Sequence changes in a nanobody directed at an ArsR-type protein

The target is an Actinomycetes protein containing an ArsR-type helix-turn-helix domain, a fold common in DNA-binding regulators. Its site combines hydrophobic and charged helical surfaces with neighboring loops. All structures and binding effects here are computed, and none of the nanobodies has been made or assayed.

Target sequence: MLRTPTDETRLRILAWLKEPPAAADGVTADAVAERFSLPRPVAVTHLRLLEATGMLRTSRSAGRVRYHRDDVRIAEVARMFEKGW

Starting nanobody: EVQLQESGGGLVQAGGSLRLSCAASGSISSDDDMGWYRQAPGKQREVVAVISDDGSANYVDSVKGRFTISRDNAKNTVYLQMNSLKPEDTAVYYCNVVSIVTIRLGEWGKGTLVTVSS

Numbering runs sequentially along each chain, without an antibody scheme. Initially, the nanobody's framework meets target Ala75, Glu76, Arg79 and Glu82. Of its three binding loops, CDR1 pairs with target Lys18 and Arg69, CDR2 rests on Asp71 and Val72, and CDR3 reaches a hydrophobic patch around Met55. Swaps are always in the nanobody, and each mutant is compared with the parent sequence, the best design up to that point.

(1) S52Q and Y59H alter CDR2 residues that graze target Lys18 and Val72, respectively, while L105A shortens a CDR3 leucine lying against Ala78 and Arg79. The result is a large predicted loss. No reliable binding arrangement emerges; lost leucine packing may contribute, but the swaps cannot be separated.

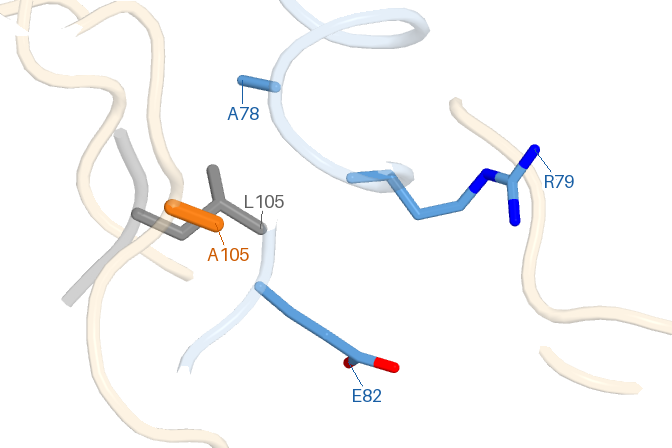
L105A beside target Ala78, Arg79 and Glu82, with the old side chain gray, the new one orange and target residues blue. The close-ups each come from a single predicted structure, whose polar contacts are dashed; some don't hold up in repeat predictions, and the text doesn't count them.

(2) I100L changes a CDR3 residue that rests on target Lys18 and Arg69. This mutant is a better predicted binder and becomes the parent sequence. Leu100 keeps target Lys18 and trades Arg69 for Asp71 and Ile74, while nanobody Val101 reaches target Ala15. Nanobody Asp33 loses both its salt bridge to target Arg69 and its closeness to the like-charged Asp71. Leucine's different branching may improve the fit and ease that repulsion.

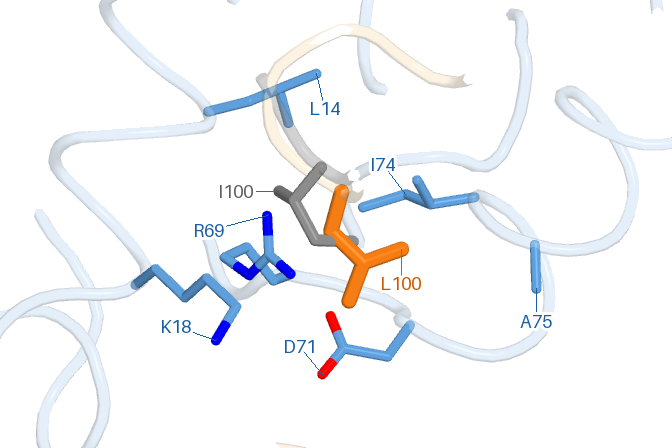
I100L among target Lys18, Arg69, Asp71 and Ile74.

(3) D31Y places an aromatic ring at a CDR1 position with no persistent target contact. The swap is computed to be unfavorable. Tyr31 takes over target Ala15 from nanobody Val101, other CDR3 packing is lost, and nanobody Asp33 again approaches target Asp71. The ring seems to disturb more than it adds.

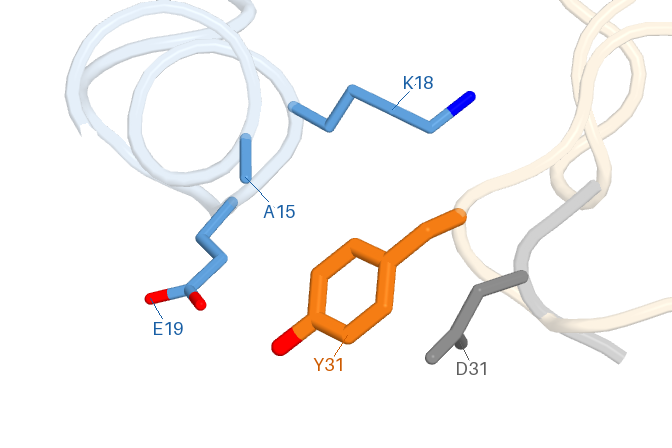
D31Y near target Ala15, Lys18 and Glu19, with the old binder superposed on the new pose.

(4) D33E lengthens the CDR1 acid that forms a salt bridge with target Lys18. A large predicted loss follows. Glu33 pairs with target Arg69 instead but presses against Asp71, and nanobody Leu100 and Val101 lose their recently acquired packing. Crowding like charges together probably unsettles this region.

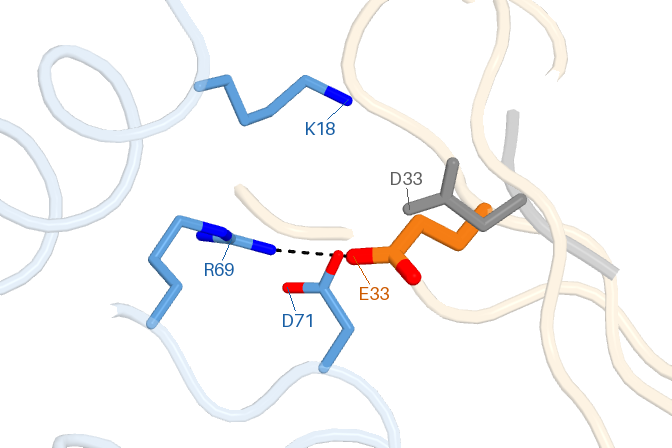
D33E beside target Lys18, Arg69 and Asp71.

(5) D33L removes the bridge to target Lys18, N58I changes a CDR2 residue skimming Asp71 and Val72, and I103D replaces a CDR3 isoleucine nestled among target Pro5, Leu11, Leu14, Met55, Ile74, Val77 and Ala78. The mutant is a far poorer predicted binder. It cannot be placed with confidence, and the cost of burying an acid in that hydrophobic patch is one plausible cause.

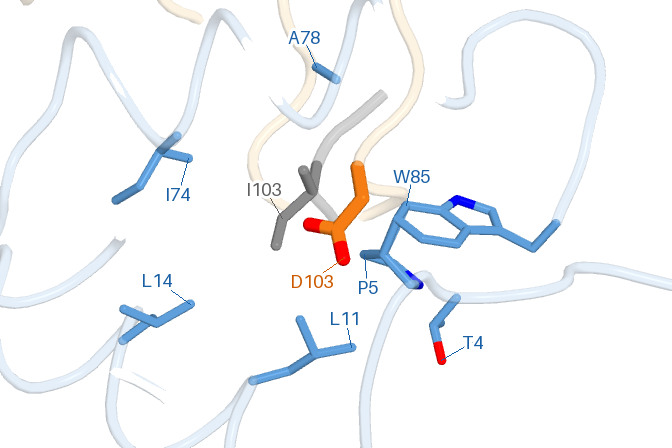
I103D near target Pro5, Leu11, Leu14 and Ile74, with the mutant superposed on the earlier pose.

(6) N58S and R104G change residues that brush target Asp71 and Val72, and Arg3 and Ala78, respectively; L100I reverts the leucine touching Lys18, Asp71 and Ile74. Together they are computed to be strongly unfavorable, with no dependable pose. Undoing mutant 2 probably contributes, and glycine may loosen CDR3.

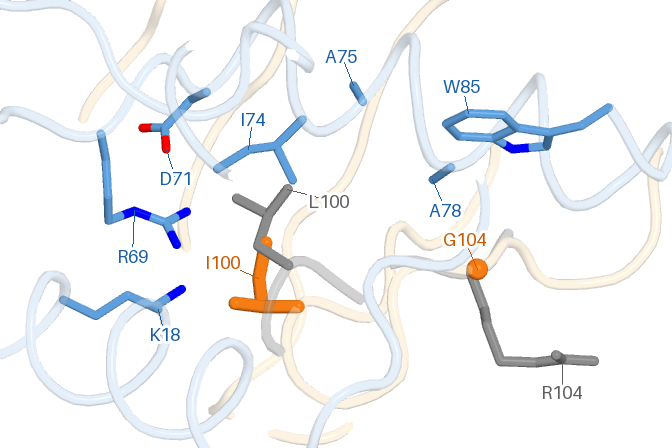
L100I and R104G with target Lys18, Asp71, Ile74 and Ala78.

(7) D33Y, N58R and I103M replace the partner of target Lys18, a light contact with Asp71 and Val72, and the occupant of the hydrophobic patch. The predicted loss is large. The complex is too uncertain to interpret, although the larger or longer side chains may be hard to accommodate together.

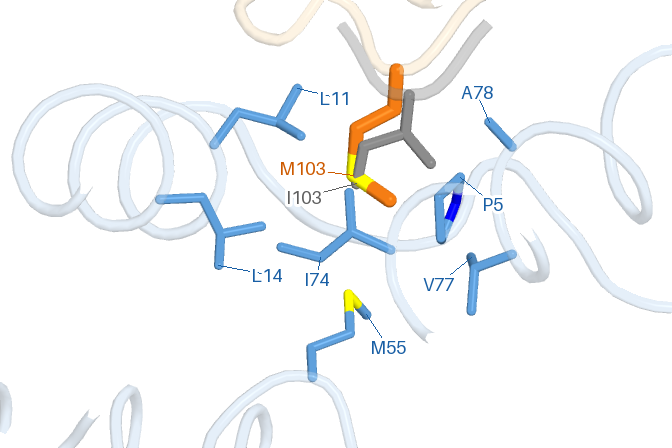
I103M among target Leu11, Leu14, Met55 and Val77.

(8) D33A trims away the bridge to target Lys18, and L100F enlarges the residue against Lys18, Asp71 and Ile74. This pair makes a poorer predicted binder. Ala33 has no lasting contact, Phe100 exchanges target Lys18 for Arg69, and nanobody Val101 leaves target Ala15. A new hydrogen bond from the nanobody's Ser30 backbone to target Lys18 apparently fails to compensate.

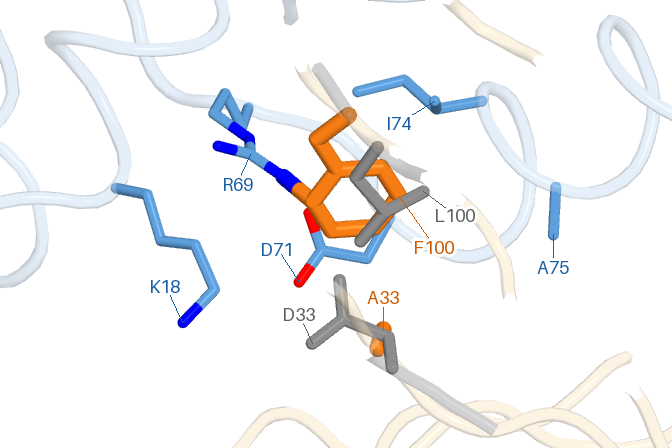
L100F and D33A beside target Lys18, Arg69, Asp71 and Ile74.

(9) In CDR2, D53A removes another salt bridge to target Lys18, while N58L alters the glancing contact with Asp71 and Val72. The combination is computed to be highly unfavorable. No trustworthy pose remains, so either the missing charge or the new hydrophobic side chain could be responsible.

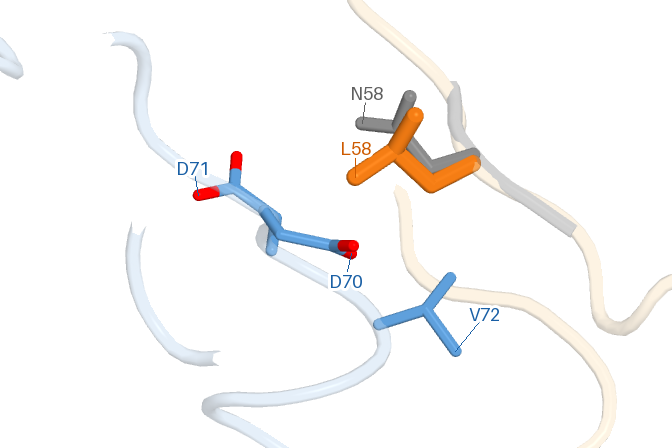
N58L near target Asp70, Asp71 and Val72, with the mutant overlaid on the earlier pose.

(10) Y59M replaces the CDR2 tyrosine at the edge of target Val72. It brings a predicted loss. Met59 touches the same residue just as lightly, so the contacts do not explain the difference.

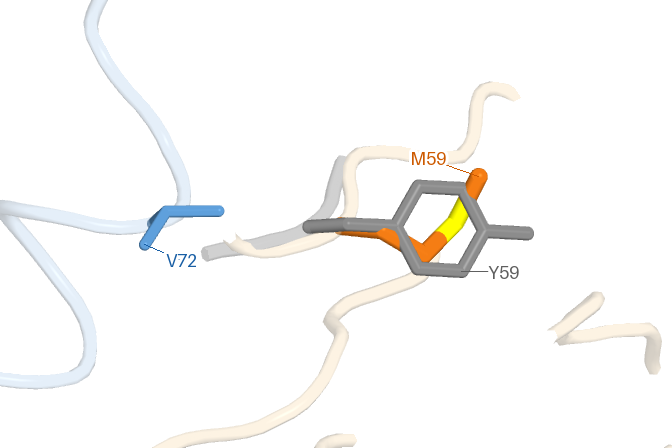
Y59M beside target Val72.

(11) V98F, V101T and I103L change CDR3 residues that meet target Ala75, Ala15 and the hydrophobic patch, respectively. A much poorer predicted binder results, with no well-defined placement. Phenylalanine may be too bulky against the target helix, though its effect is not isolated.

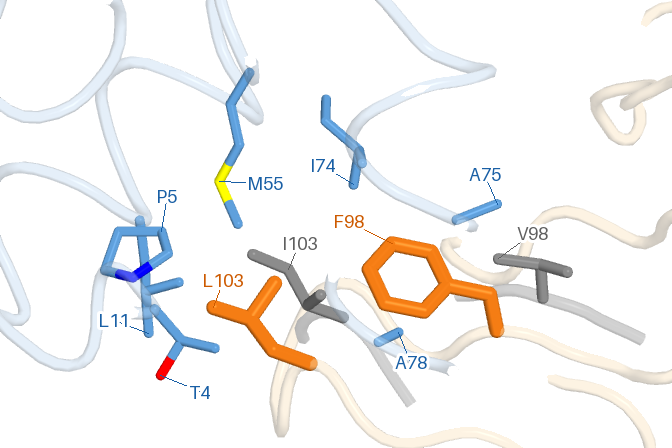
I103L and V98F with target Leu11, Met55, Ala75 and Ala78.

(12) N58V and Y59R alter faint contacts around target Val72, and L105N replaces the leucine on Ala78 and Arg79. These swaps give a large predicted loss. The pose is unresolved, but as in mutant 1, removing hydrophobic bulk at nanobody position 105 is a reasonable suspect.

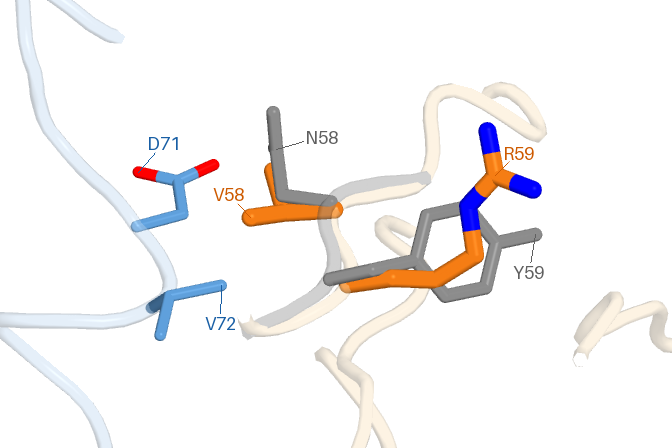
N58V and Y59R near target Asp71 and Val72, with the mutant overlaid on the earlier pose.

(13) L100I, R104Y and L105K alter CDR3 where it meets target Lys18, Asp71 and Ile74, grazes Arg3, and covers Ala78 and Arg79. The set is computed to be very unfavorable and yields no convincing complex. Giving up both packed leucines may be costly, especially with lysine introduced near the target's positive Arg79.

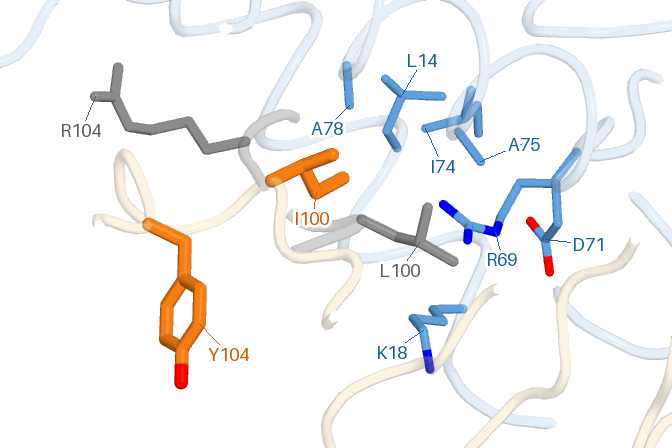
L100I and R104Y near target Lys18, Ile74 and Ala78, with the mutant superposed on the earlier pose.

(14) D31S changes a residue without a steady partner, L100E replaces the leucine on target Lys18, Asp71 and Ile74, and R104W alters a marginal contact with Arg3 and Ala78. This is a far poorer predicted binder. Its placement is uncertain, though an acid near target Asp71 could add repulsion while sacrificing packing.

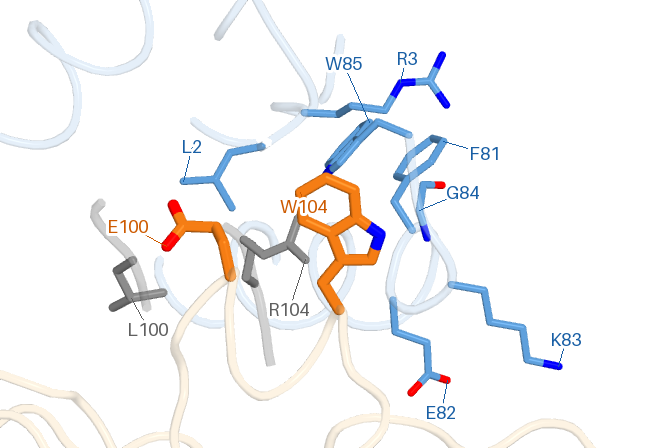
L100E and R104W with target Arg3, Phe81, Glu82 and Trp85, the mutant overlaid on the earlier pose.

(15) D33I replaces the acid paired with target Lys18, and V98I enlarges the valine on Ala75. The outcome is a predicted gain, and both swaps enter the parent sequence. In a shifted pose, Ile33 lies against target Asp71 and Ile74, and Ile98 spans Ala75 and Ala78. Nanobody Ser29 and Asp31 gain a hydrogen bond and a salt bridge, respectively, to target Arg3. Fuller packing along the helix may outweigh contacts lost by nanobody Leu100 and Val101, but neither swap can be credited alone.

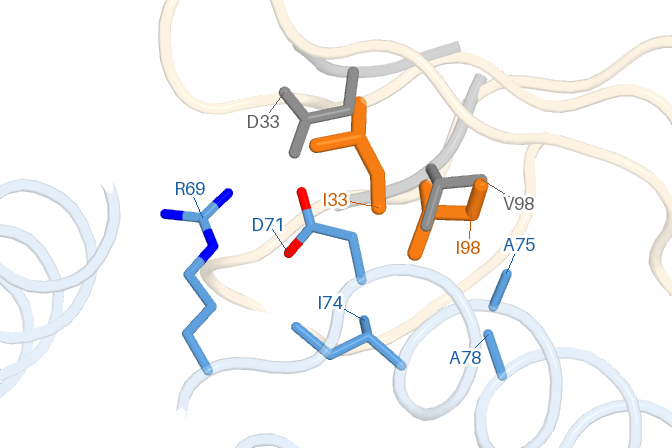
V98I and D33I beside target Asp71, Ile74, Ala75 and Ala78, with the old binder superposed on the new pose.

(16) D54N neutralizes a CDR2 acid now bridged to target Lys18, and L100D replaces the leucine now on Leu14 and Ile74. The pair is computed to be unfavorable. The pose moves: Asp100 forms salt bridges with target Lys18 and Arg69, Asn54 has no steady partner, and CDR1 releases target Arg3 and Leu11. The new charge pairs apparently do not repay what is lost.

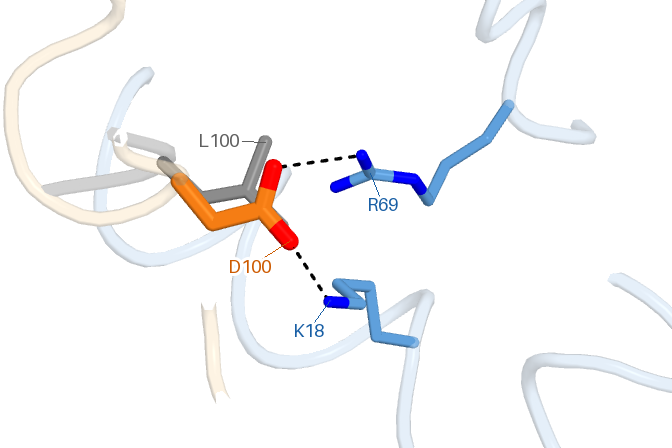
L100D beside target Lys18 and Arg69, with the old binder overlaid on the new pose.

(17) Y59R changes the light contact with target Val72, I103R replaces the isoleucine now against Thr53, Met55 and Ala78, and R104D reverses a charge with no stable contact. The mutant is a better predicted binder, and all three swaps are kept. Arg103 lies along target Met55 and Trp85, hydrogen-bonds to Thr6 and the Thr4 backbone, and pairs its backbone with those of Gly84 and Trp85. Asp104 meets target Lys83 and hydrogen-bonds to the Gly84 backbone, while Arg59 still only brushes Val72. The CDR3 network probably explains the gain, although individual contributions are unresolved.

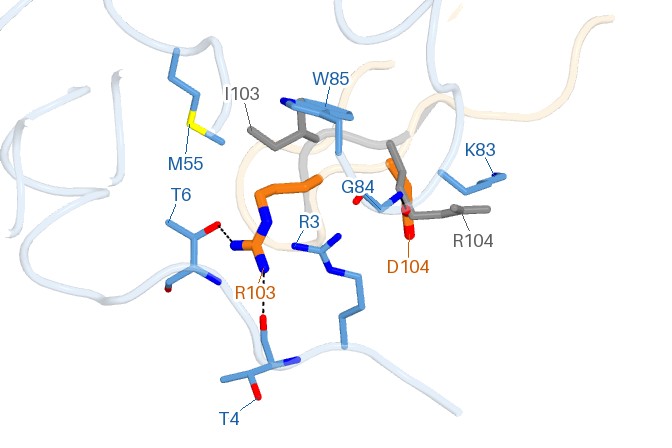
I103R and R104D among target Thr4, Thr6, Met55, Lys83, Gly84 and Trp85.

Mutant 17 is the best design overall, carrying D33I, Y59R, V98I, I100L, I103R and R104D. It is a far better predicted binder than the start, and its interface is modelled with moderate confidence.

Final nanobody: EVQLQESGGGLVQAGGSLRLSCAASGSISSDDIMGWYRQAPGKQREVVAVISDDGSANRVDSVKGRFTISRDNAKNTVYLQMNSLKPEDTAVYYCNVISLVTRDLGEWGKGTLVTVSS

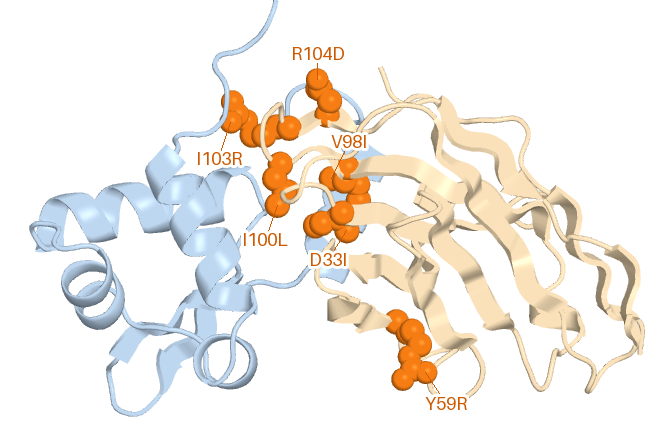
The final complex, with the target pale blue, the nanobody pale orange and side chains that differ from the start as orange spheres.

The predictions favor medium-sized aliphatic side chains along the target helix from Asp71 to Arg79, supplied by nanobody Ile33, Ile98, Leu100 and Leu105. Shape matters, since leucine outperforms isoleucine at position 100. Nanobody Tyr37, Arg45, Val47, Val50 and Trp108 support this face, though no mutant varies them.

Around that core, the predictions favor polar partners: nanobody Asp53 and Glu107 for target Lys18 and Lys83, and CDR3 hydrogen bonds to the target's terminal loops. Nanobody Arg103, introduced alongside Asp104, offers both a long stem for packing and a hydrogen-bonding tip. The predictions argue against a longer acid at nanobody position 33, tyrosine at 31 and methionine at 59. On the weaker evidence of combined swaps, they also discourage acids at 100 or 103, aromatic bulk at 33, 98 or 100, and replacing Asn58 or Leu105.